# Mutational analysis of a nanobody designed against an allophanate hydrolase C-terminal domain-containing protein

The target was an allophanate hydrolase C-terminal domain-containing protein.

Target sequence: MSHDTVLMFVNGQAMSGGPLNDALASARFVGPVRTAPGYRFFSFGDVFPGLAPVRDGGWSVPGEVYEVTYAELRDKLLPREPAELELSVIELEDGRGALSMVCRSYPGSGGQAREITAPGGWREHLGEPAGSR

Starting nanobody, numbered sequentially along the chain: QVQLVESGGGLVQAGGSLRLSCAASGRTSSVIIYAWFRQAPGKEREFVAAVIYGGITRYADSVKGRFTISRDNAKNTVFLQMNSLKPEDTAVYYCAATKKATLDLSAETFDYWGQGTQVTVSS

All structures and binding outcomes were predicted by computation rather than measured.

## S30->R and L103->S

After S30->R and L103->S, the binder was predicted to bind far more loosely, and the starting sequence remained the working design. Binder S30 (CDR1) had made a backbone hydrogen bond to target R80, and binder L103 (CDR3) had rested against target F44, V47 and F48. The mutant could not be placed reliably, so loss of that hydrophobic contact was only a possible cause.

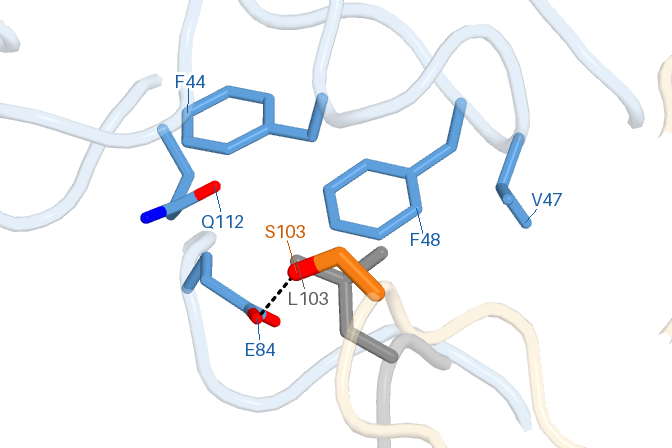
L103->S is shown with target F44, V47, F48, E84 and Q112 (old side chain gray, new side chain orange, target residues blue). Throughout, dashed lines are the polar contacts of just the one model drawn; the text counts only contacts that most of the models share.

## I52->V

The next mutation, I52->V in CDR2, improved predicted binding and was kept. Both side chains lay against target V47, so the contacts did not explain the advantage of the smaller valine.

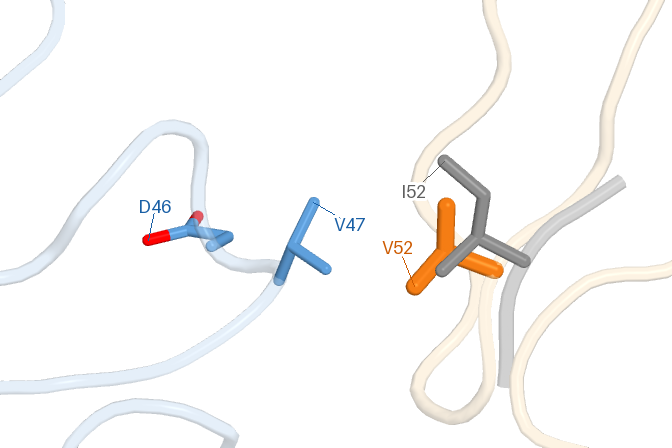
I52->V is shown with target D46 and V47.

## Y53->W and K99->I

Y53->W and K99->I were evaluated together, and the prediction was favorable; both entered the working design. In CDR2, tryptophan gave up tyrosine's hydrogen bond to the target G17 backbone but spread beyond target P19 onto G18 and E128. In CDR3, isoleucine kept the backbone hydrogen bond to target R80 and also leaned on that residue. Binder S30 gained a hydrogen bond to target D22, while binder L103 lost target Q112. The broader ring or the removal of positive charge near an arginine may have helped, but neither was tested alone.

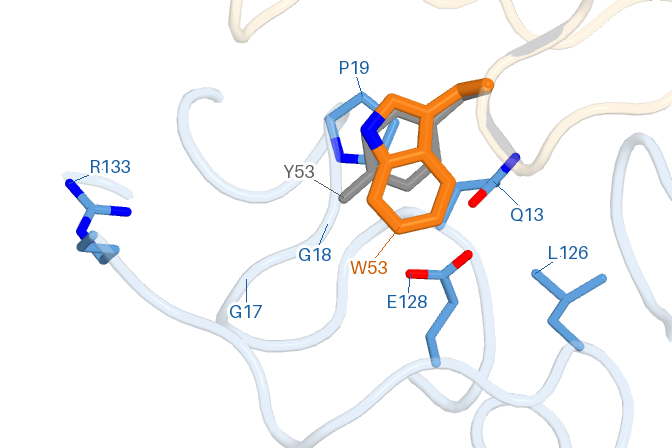
Y53->W is shown with target residues including G17, G18, P19 and E128.

## I32->L, K100->M and L103->D

After I32->L, K100->M and L103->D, modelled binding was much weaker, and the mutant was discarded. Binder L32 (CDR1) retained target P19 and L20 and added Q13. Binder M100 (CDR3) only grazed target P79 and R80, whereas lysine had lain against R80. Of leucine's target partners F44, V47, F48 and E84, binder D103 stayed against only F48 and brought negative charge near E84. A carboxylate seemed ill suited to this acid-edged hydrophobic patch, although its share of the loss was unknown.

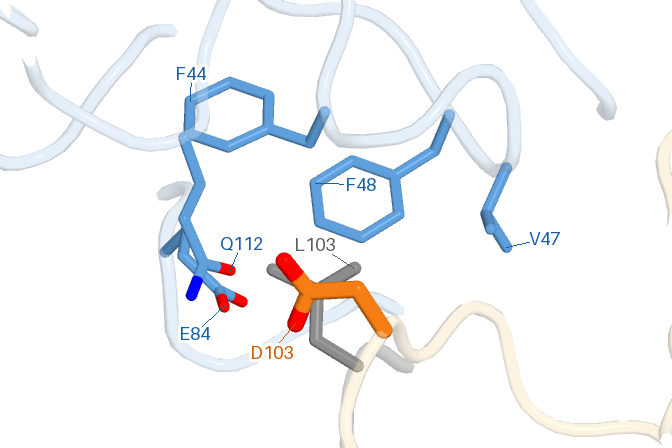
L103->D is shown with target F44, V47, F48, E84 and Q112.

## I32->R

The single mutation I32->R greatly harmed predicted binding and was rejected. Isoleucine had contacted target P19 and L20, a nonpolar surface that probably accommodated a long, charged side chain poorly. No reliable complex was obtained to confirm this.

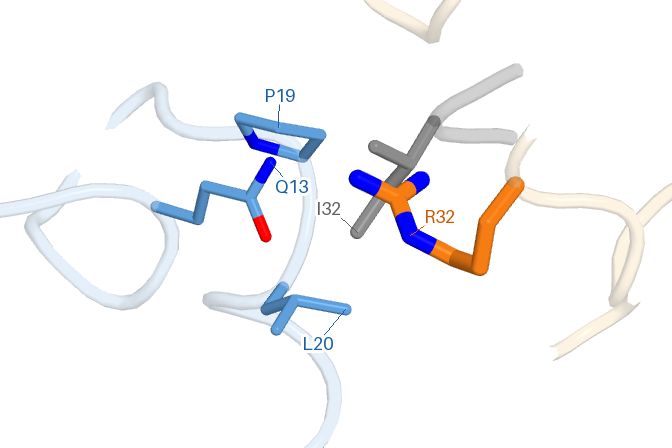
I32->R is shown with target Q13, P19 and L20.

## G54->V

G54->V in CDR2 was assessed, and the prediction was unfavorable, so glycine stayed. Valine reached target L126, whereas glycine had no persistent partner. The added contact did not explain the loss; the loop may have needed glycine's backbone freedom.

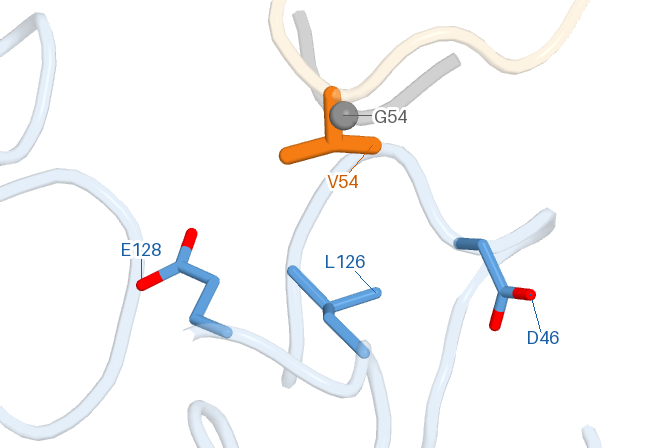
G54->V is shown with target D46, L126 and E128.

## A101->G

After A101->G in CDR3, the binder was expected to bind much more loosely, and alanine was retained. The main-chain hydrogen bond with target R80 survived, but contacts with target F48 and P82 vanished, and binder K100 no longer lay against target R80. The alanine methyl group probably filled a small hydrophobic space and steadied the loop.

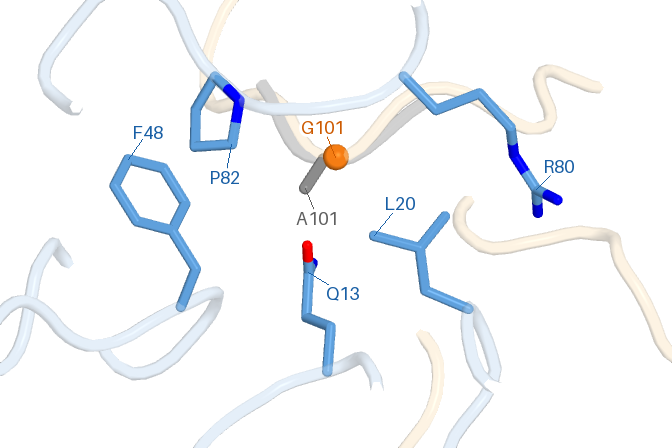
A101->G is shown with target Q13, L20, F48, R80 and P82.

## W53->Y and G54->R

The pairing of W53->Y with G54->R hurt predicted binding and was not adopted. Binder Y53 held target P19 but lost G18 and E128. Binder R54 met target L126 and formed a salt bridge with E128, and binder L103 regained target Q112. These gains apparently did not offset the smaller ring, the loss of glycine, or both.

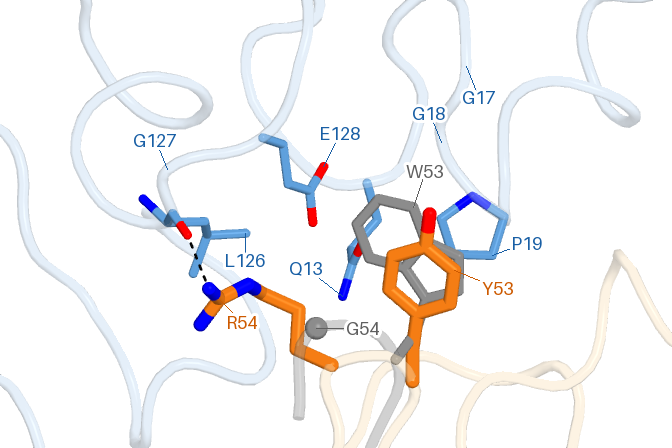
W53->Y and G54->R are shown with target residues including G18, P19, L126 and E128.

## V31->L and G54->S

V31->L and G54->S were evaluated, and the prediction was strongly unfavorable; neither was kept. Binder position 31 (CDR1) lost its faint contact with target P19, while binder S54 gained a hydrogen bond to the target D46 backbone. These small changes did not account for so large a decline, although it again accompanied replacement of the glycine.

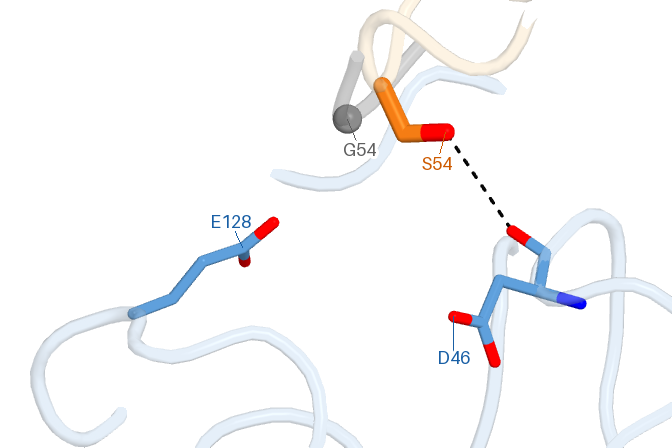
G54->S is shown with target D46 and E128.

## V31->L and I99->V

After V31->L and I99->V, computed binding was far weaker, and the working design stood. Binder L31 brushed target P19 as valine had, and binder V99 preserved both interactions with target R80. Elsewhere, binder S30 lost its hydrogen bond to target D22, and binder K100 lost target R80, suggesting subtle loop shifts. V31->L had now appeared in two large losses but was never isolated.

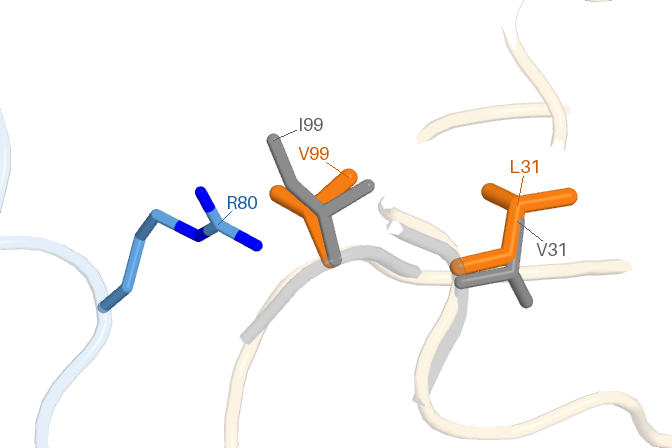
I99->V and V31->L are shown with target R80.

## S29->N, S30->G and W53->I

The combination of S29->N, S30->G and W53->I severely impaired predicted binding and was dropped. Binder position 29 (CDR1) remained in marginal contact with target P19. Binder G30 kept the backbone bond to target R80 but had no hydroxyl for target D22, which also lost its salt bridge with binder R27. Binder I53 merely skimmed target Q13 and P19, where tryptophan had covered G18, P19 and E128. Both the polar losses and the missing ring plausibly contributed.

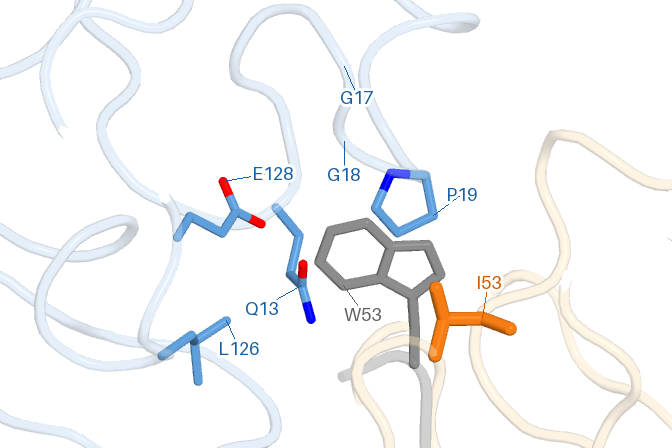
W53->I is shown with target residues including Q13, G18, P19 and E128.

## S29->G, V31->A and L103->G

S29->G, V31->A and L103->G were assessed together, and the prediction was highly unfavorable, leaving the working design unchanged. Binder positions 29 and 31 lost only light contacts with target P19. Binder G103 scarcely reached target F48 and abandoned F44, V47 and E84. Uncovering this patch seemed the likeliest cause, though the mutations were not separated.

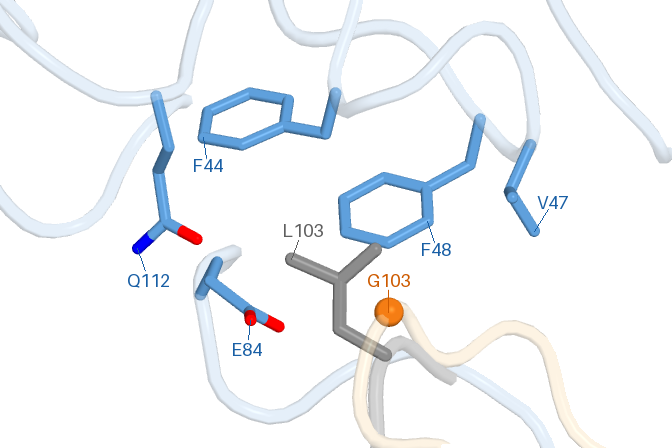
L103->G is shown with target F44, V47, F48, E84 and Q112.

## S30->D

After S30->D, the binder was predicted to bind far less tightly, so serine was kept. The backbone bond to target R80 persisted, but the hydrogen bond to target D22 gave way to two neighboring carboxylates, which probably repelled each other.

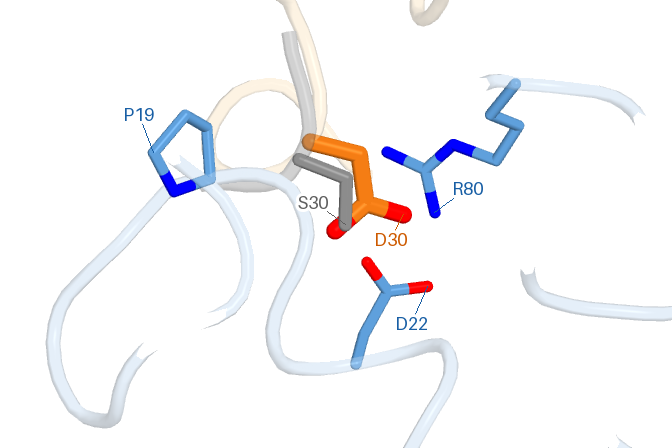
S30->D is shown with target P19, D22 and R80.

## S29->L, I56->S and K100->L

Taken together, S29->L, I56->S and K100->L reduced predicted binding and were set aside. Binder position 29 shifted its light contact from target P19 to D22. Binder S56 (CDR2) replaced glancing contacts at target G45 and D46 with a hydrogen bond to the G45 backbone, and binder L100 still lay against target R80. Binder S30 and L103 gained target P19 and Q112, respectively. However, binder S30 lost its hydrogen bonds to target D22 and R80, and binder R27 lost its salt bridge, which may have outweighed the gains.

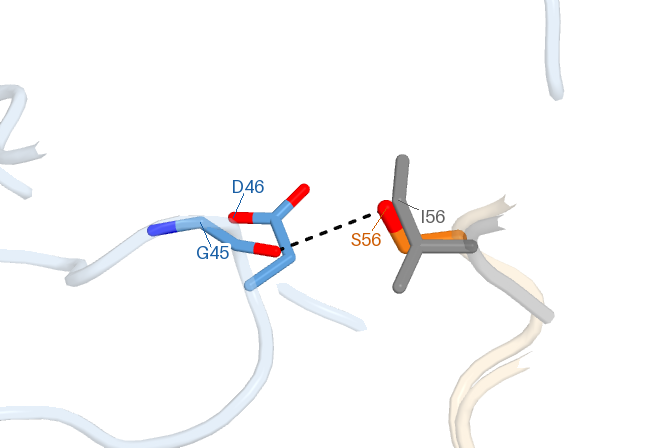
I56->S is shown with target G45 and D46.

## I56->T, A107->P and T109->E

I56->T, A107->P and T109->E were evaluated, and the prediction was favorable; all three were carried forward. Binder T56 settled against target D46, which isoleucine had only grazed, and binder W53 gained target L126. Binder positions 107 and 109 (CDR3) had no lasting target contact before or after. A small polar residue may have suited the aspartate better, but indirect effects of the CDR3 mutations could not be excluded.

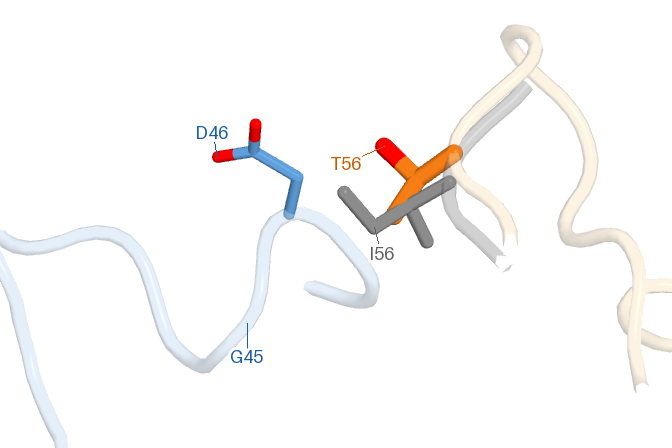
I56->T is shown with target G45 and D46.

## Final design and target preferences

The best design carried I52->V, Y53->W, I56->T, K99->I, A107->P and T109->E, and its predicted binding was far better than that of the starting nanobody, with a confidently modelled interface.

Final sequence: QVQLVESGGGLVQAGGSLRLSCAASGRTSSVIIYAWFRQAPGKEREFVAAVVWGGTTRYADSVKGRFTISRDNAKNTVFLQMNSLKPEDTAVYYCAATIKATLDLSPEEFDYWGQGTQVTVSS

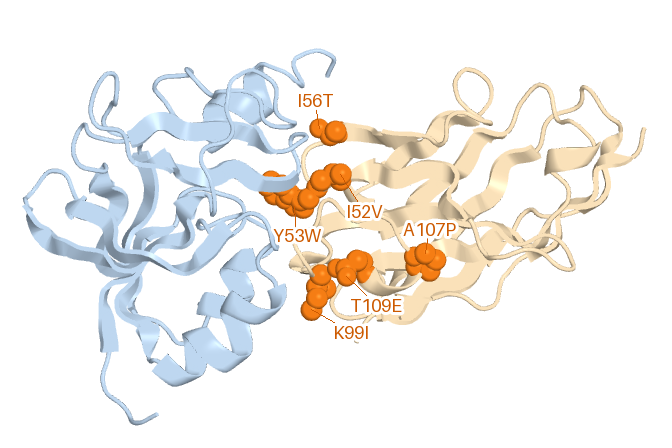
The final complex is shown with the target pale blue, the binder pale orange and side chains that differ from the start as orange spheres.

The predictions favored nonpolar coverage of two target surfaces. On one, binder L103 covered target F44, V47 and F48, supported by the small binder residues V52 on target V47 and A101 on target F48 and P82. On the other, the binder's aliphatic I32 and broad aromatic W53 met target P19. Target R80 was held by backbone hydrogen bonds from binder positions 30, 99 and 101, while target D22 paired with the neutral hydroxyl of binder S30 and the positive charge of binder R27. Binder I99 and T56 were favored only as parts of combined mutants.

In the binder, the predictions argued against an acid at position 30, arginine at 32 and glycine at 101. Mostly on the evidence of combined mutants, they also disfavored small or charged residues at 103, leucine at 31 and replacement of G54, even when the replacement added a hydrogen bond or salt bridge.